# Mutating a minibinder against a ComF family protein

The target was a ComF family protein from Mycobacteriales.

Target sequence: MYLQTDPLPLTHIKECFGDSYAIVRGSPEWTSEYNRCLEFVDGFPKSFKNFVQLLSEVLCLPADEPFDLAFALDRYKVPEEDVHPTDWANTEVGDLVYRSKYFTSSPALQAAAREALAGKLAEAIRRHPSYHAAPYIVSVPGSSGDGTSTGESIARQVAGLTAKRLIQTIGPARPARKANPGLDVRGMFHLPAMLDGPCIVLDDVWMSGTTIREVGRVARHGGASHVYGLAAARTMRN

Starting binder: MRRSPFEIEKRRRNSDGKEYFAVTLRTKNGQLLRFLFDASDVSYDEDENALIFKDKDGQEFEIPLPRR

Predicted starting complex, target first:
Amino acid sequence: MYLQTDPLPLTHIKECFGDSYAIVRGSPEWTSEYNRCLEFVDGFPKSFKNFVQLLSEVLCLPADEPFDLAFALDRYKVPEEDVHPTDWANTEVGDLVYRSKYFTSSPALQAAAREALAGKLAEAIRRHPSYHAAPYIVSVPGSSGDGTSTGESIARQVAGLTAKRLIQTIGPARPARKANPGLDVRGMFHLPAMLDGPCIVLDDVWMSGTTIREVGRVARHGGASHVYGLAAARTMRN
Amino acid sequence: MRRSPFEIEKRRRNSDGKEYFAVTLRTKNGQLLRFLFDASDVSYDEDENALIFKDKDGQEFEIPLPRR
């Protein structure tokens, strides 16, 4: 059996199942149509079905330095041709992120949205062999610097749901990213502990990736053998 | 307006005339997963919502289909 896939999902398959397949050259006809041929001589690993289902549901992201892998549960908004981006509807995940961040006057609804996102993130982690095996959840500090951000709240819940160790990244109060998209965050973050295995750097939104990448670099320098990125929602336009 | 979440194509190889199946899964975000099977033995498991392919040695390969 042979597999051809877009480069981003292929990276996840190769990281998770690199010992289960050989790279082969297909027939000339297949080589012109397909960009990779992976042969699973002993059939699919047991986890492969659930993992393929996950890949069909999520958005694989570029794994630029420092990340070995990255994905988001979904886009924030549903892109629509011939519709202005301000008129695009939120995805289910995007609605949950919105409620998680802005329902401060409806605390029960805000807490329910955070809990639902944490449940979705925990389930995605369990279905991804590499993320499932990682012993650490590394939080991304909010701009207030007090540990109370949406992303930090969700990271704490995900660590509990997955029985992984929470590493609360230390960072200062700083200008909010929405108002300061070009803010340089290099050197702002520190881990409270050394790492000795793979970690998941987890935030609620992946926009430019500037902040989550800097936390990932700190985790790598702090001893992480692999650095995986995870966000609830990916946004391209804010 | 949205493409089907999966496609199954029965095709013939130009080099030897043998039939094969191409199964394409489209993720909800438009990323593609595509599988090729040199197989005449494909079945659909309605309970699992999955395609089951057998190779010439009787080894099974299960491909889950996305739901809408």

All structures and outcomes here came from predicting and comparing complexes, and none was measured.

## Round 1: F37M + D55N

Binder F37 lay against target M1, while binder D55 had no lasting partner. The variant ranked level with the starting design, which remained the template. Methionine kept the M1 contact, suggesting that a flexible hydrophobic chain could replace the ring, and N55 stayed unengaged.

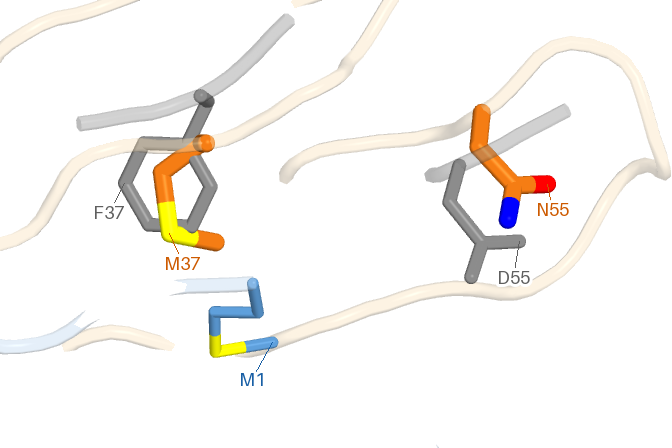
F37M + D55N near target M1, with old side chains gray, new ones orange and target residues blue. Here and below, any dashes link polar atoms that lie close in one sampled model; the text follows the consensus of the predictions, so the two can differ.

## Round 2: F37Y + F61L

Binder F37 touched target M1, and binder F61 rested on target M1, G43 and F44. The modelled interaction got weaker, and both mutations were dropped. The variant could not be placed reliably. An added hydroxyl or a lost ring might have suited this greasy patch poorly.

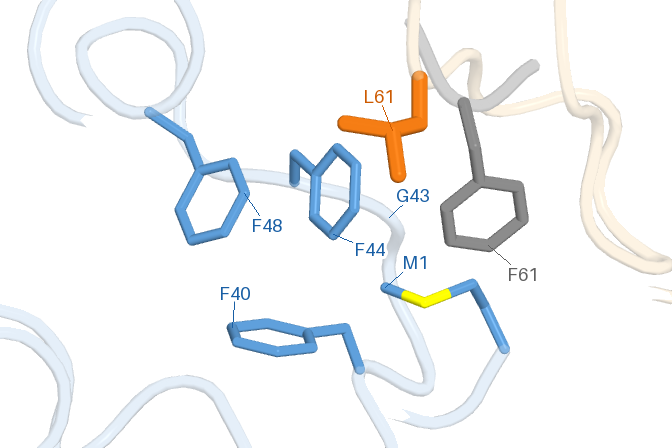
F61L laid onto the earlier pose, near target M1, G43, F44 and F48.

## Round 3: R13K + F61Y

Binder R13 leaned on target W30, and F61 sat by target M1, G43 and F44. The ranking hardly moved, so the template stood. K13 retained W30, reached target E29 and hydrogen-bonded to target S27. Y61 moved to target K46 and K49, while binder F35 lost target F48. Gains and losses may have cancelled.

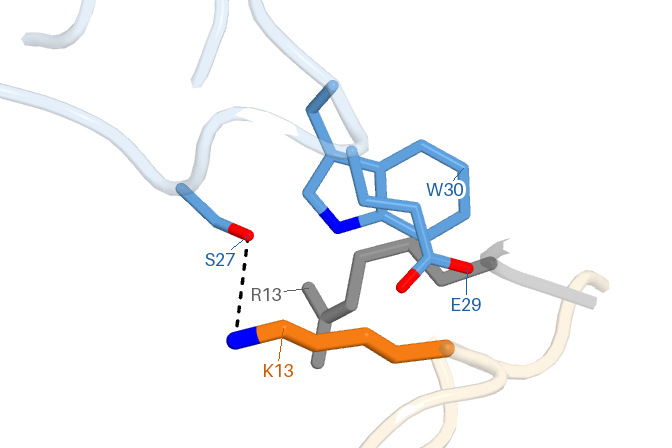
R13K beside target S27, E29 and W30.

## Round 4: F35L + L36Q

Binder F35 contacted target L3 and F48. Binder L36 paired its backbone with target Y2 and touched target W30. This variant ranked lower and was set aside. Its placement was too uncertain to read contacts from, though shrinking one hydrophobic side chain and making its neighbor polar plausibly loosened this strand's hold.

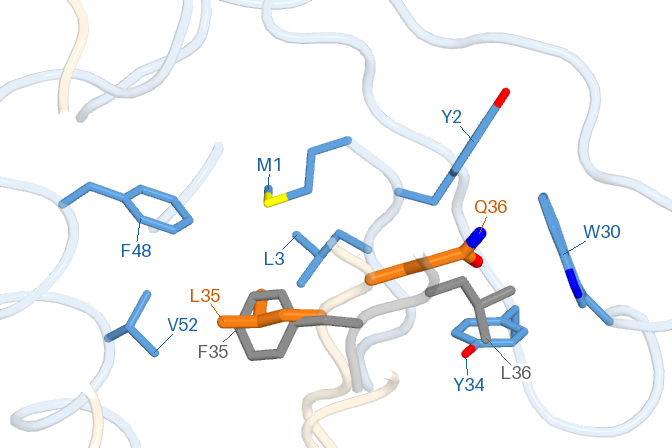
F35L + L36Q among target Y2, L3, W30 and F48.

## Round 5: L25V + Q31Y + F61Y

Binder L25 grazed target V52, Q31 touched target P9 and hydrogen-bonded to the target's C60 backbone, and F61 still lay by target M1, G43 and F44. Together the mutations strengthened the modelled interaction and formed the new template.

V25 settled against target V52 and S56, Y31 spread across target D6, L8, P9 and C60, and Y61 met target K46. The broad ring at 31 probably covered this largely nonpolar surface better than glutamine, but no mutation was tested alone.

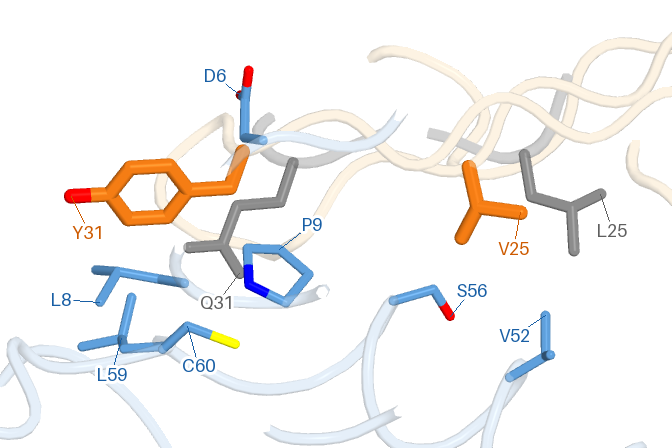
Q31Y and L25V with target D6, L8, P9, V52, S56 and C60.

## Round 6: L36H + F37S

In the template, binder L36 touched target Y2, W30 and Y34, and F37 touched target M1, F44 and F48. The variant ranked far lower and was discarded. No dependable binding mode emerged, probably because polar residues had replaced hydrophobic ones facing two aromatic-rich patches.

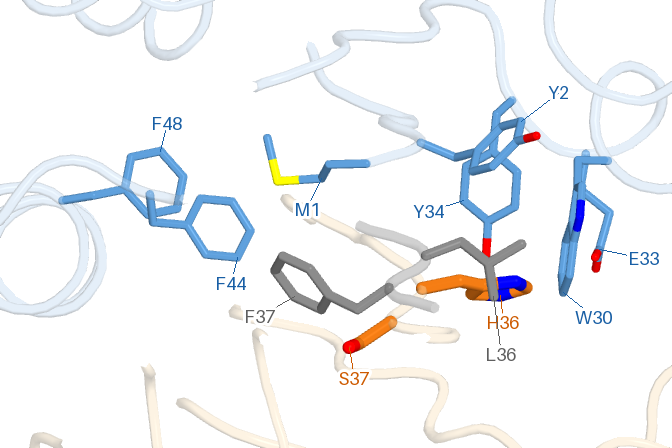
L36H + F37S near target M1, Y2, W30, Y34, F44 and F48.

## Round 7: L32E + K54N

Binder L32 held target D6 through backbone hydrogen bonds, and binder K54 only brushed target G43 and F44. The pair ranked higher and was carried forward. E32 kept those bonds, and N54 stayed peripheral. Elsewhere, binder R2, L33 and K56 gained contacts with target S56, I13 and D42, respectively. The mutated residues' own contacts did not explain the gain.

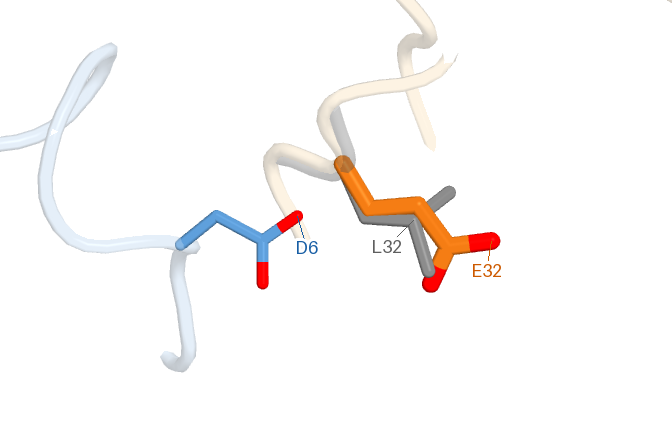
L32E next to target D6.

## Round 8: Y20L + E62P

Binder Y20 rested on target W30, and the backbone of binder E62 hydrogen-bonded to target K49. The modelled interaction grew stronger, making this the template. Yet L20 only skimmed W30, and P62 had no steady partner. Binder D41 and F53 newly reached target F44 and K49, respectively, so the benefit may have been indirect, perhaps from proline stiffening the binder.

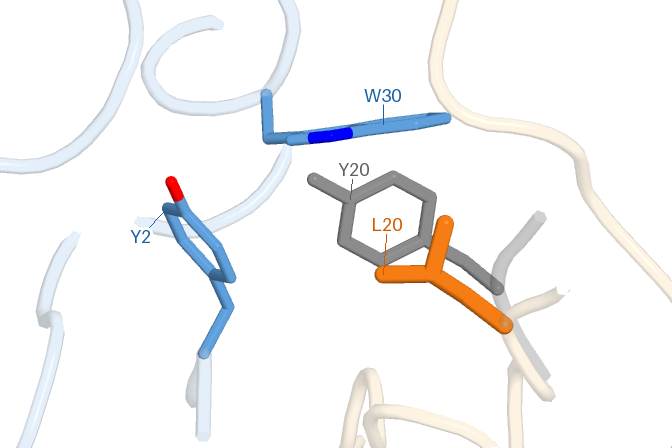
Y20L near target Y2 and W30.

## Round 9: P5W + R34L + N54S

Binder P5 and N54 lightly touched target S56 and F44, respectively, while binder R34 lay against target Q4 and paired backbones with it. A steep fall in rank left the template unchanged.

The binder sat differently, with L34 now pairing with target R36 and L38. W5 covered target V52, Q53 and S56, and S54 remained marginal. Losing the original strand pairing probably outweighed the new contacts.

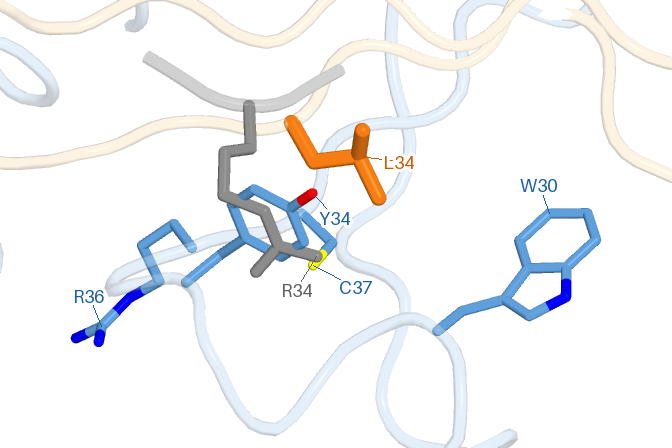
R34L near target W30, Y34, R36 and C37, with the old binder laid onto the new pose.

## Round 10: R13W + K28F + R34F

Binder R13 skirted target E29 and W30, and R34 paired with target Q4. Binder K28 ran along target E57, V58 and L59 and formed a salt bridge with target D74. The modelled interaction became much weaker, and none of these mutations was kept.

In an altered orientation, W13 met target Y2, and F34 still paired with Q4. F28 touched E57 but could not form the salt bridge, a likely part of the cost.

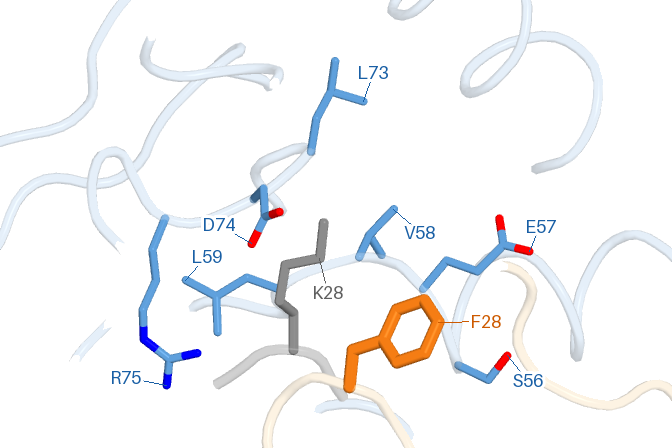
K28F beside target S56, E57, V58, L59 and D74.

## Round 11: K28R + N54K

Binder K28 bridged to target D74 and lay along target E57 to L59, while N54 was at the edge of target F44. This combination ranked higher and became the template, restoring the original lysine at 54.

R28 preserved the salt bridge and the backbone pairing with target V58, whereas K54 had no steady contact. Binder T27, F35 and E48 gained target L55, F44 and K49, respectively. Arginine's broad charged tip may have suited the acidic site, though its contribution was not isolated.

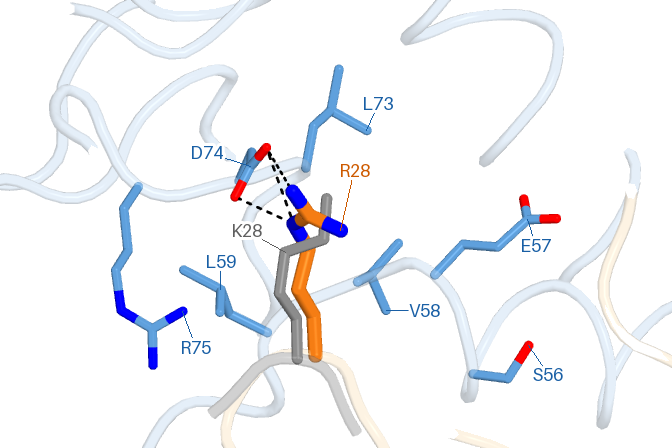
K28R with target E57, V58, L59 and D74.

## Round 12: R12L + F35Y + E60D

Binder R12 had slight contact with target E29 and W30, F35 nestled among target M1, L3, F44 and F48, and E60 paired backbones with F44. The variant fell far below the template and was dropped. L12 changed little, but Y35 lost both target phenylalanines and D60 lost its backbone bond. The hydroxyl at 35 may have fitted badly in this nonpolar pocket.

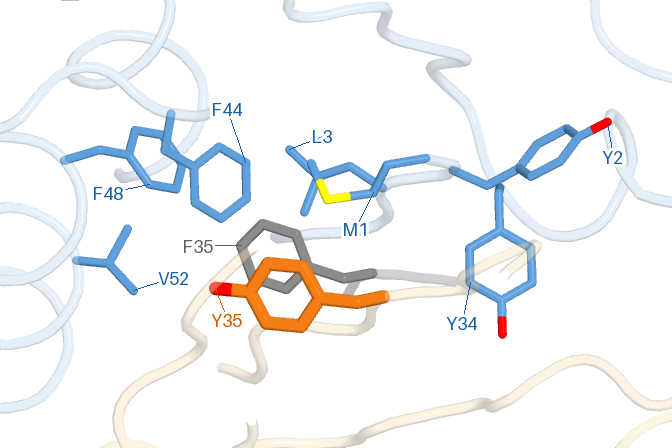
F35Y among target M1, L3, F44 and F48.

## Round 13: E32D + Q59I

Binder E32 paired backbones with target D6, and Q59 touched target D42 and hydrogen-bonded to the target's G43 backbone. These mutations greatly weakened the modelled interaction, so the template stayed. D32 bonded to target T5 instead of D6, and I59 kept D42 but lost the hydrogen bond. Aspartate favors strands less than glutamate does, which might have disturbed the pairing.

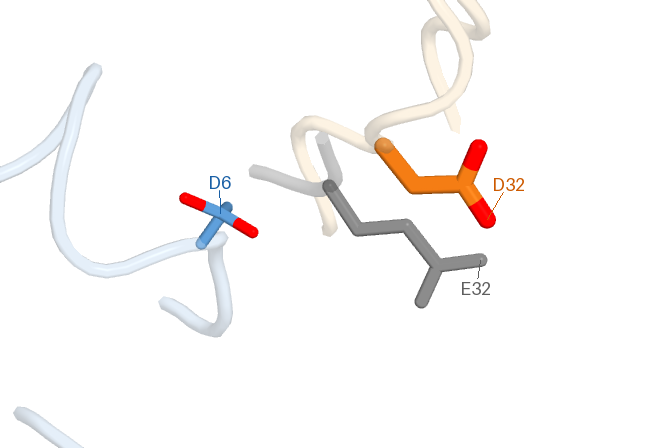
E32D beside target D6.

## Round 14: N14G + R26W + T27I

Binder N14 hydrogen-bonded to target E29, R26 brushed target L55 and S56, and T27 lay against L55. The trio ranked much lower and was not retained.

G14 kept only a backbone bond to E29, W26 found no partner, and I27 extended to target P9 and S56. Neighboring binder R28 lost its V58 pairing and D74 contact, suggesting that the added bulk displaced its loop.

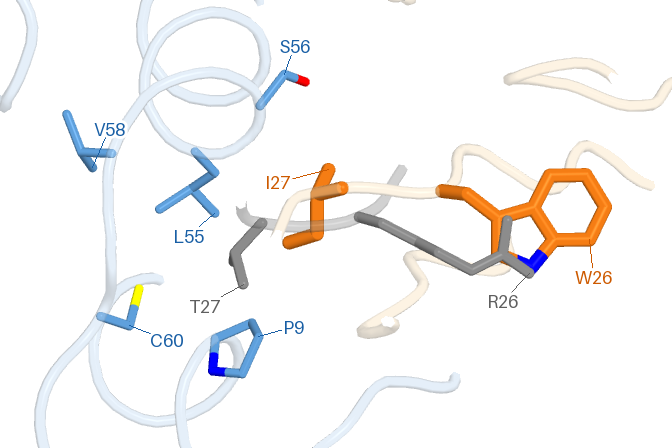
T27I and R26W near target P9, L55, S56 and V58.

## Round 15: F35M + I63L

Binder F35 sat among target M1, L3, F44 and F48, and I63 just reached F44. The modelled interaction strengthened, and both mutations were adopted.

M35 retained M1 and F48, while L63 lay along target K49 and Q53. Binder P5 gained target S56, and F6 regained target V52 and S56. Flexible methionine may have let the binder settle differently, though the leucine could equally have been responsible.

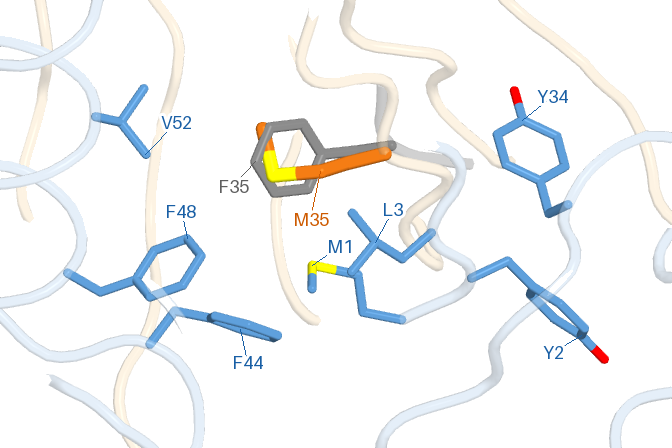
F35M among target M1, L3, F44 and F48.

## What the predictions favor

The best design came from round 15. It carried Y20L, L25V, K28R, Q31Y, L32E, F35M, F61Y, E62P and I63L, and ranked far above the start, with a confidently predicted interface.

Final binder: MRRSPFEIEKRRRNSDGKELFAVTVRTRNGYELRMLFDASDVSYDEDENALIFKDKDGQEYPLPLPRR

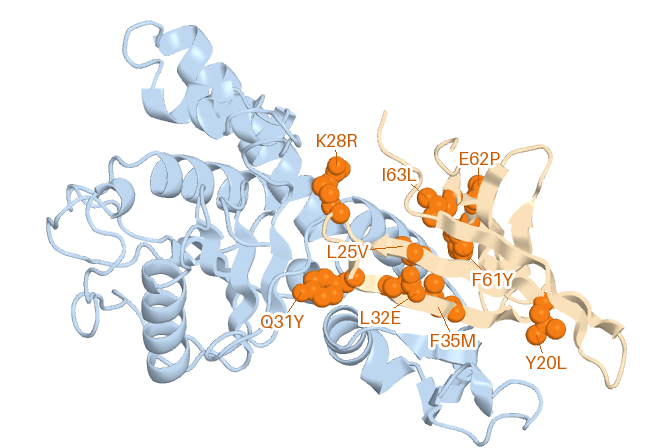
The final complex, with the target pale blue, the binder pale orange and side chains that differ from the start as orange spheres.

Because mutations came in groups, single-position preferences remain inferences. The predictions favor a binder strand whose residues 32, 34 and 36 pair backbones with target D6, Q4 and Y2. Its hydrophobic side chains carry much of the interface: leucine at 33 against target L3 and I13, leucine at 36 against W30 and Y34, and methionine or phenylalanine at 35 and 37 against M1 and F48.

Around that strand, they favor a positive residue at binder 28 for target D74, tyrosine at 31 over target L8 and P9, and asparagine at 14 for target E29. Tyrosine at 61 and leucine at 63 line the target helix around K49.

The predictions argue against polar side chains at binder 35 to 37, including tyrosine, and against aspartate at 32, extra bulk at 26 and 27, or hydrophobic replacements for the positive residues at 28 and 34.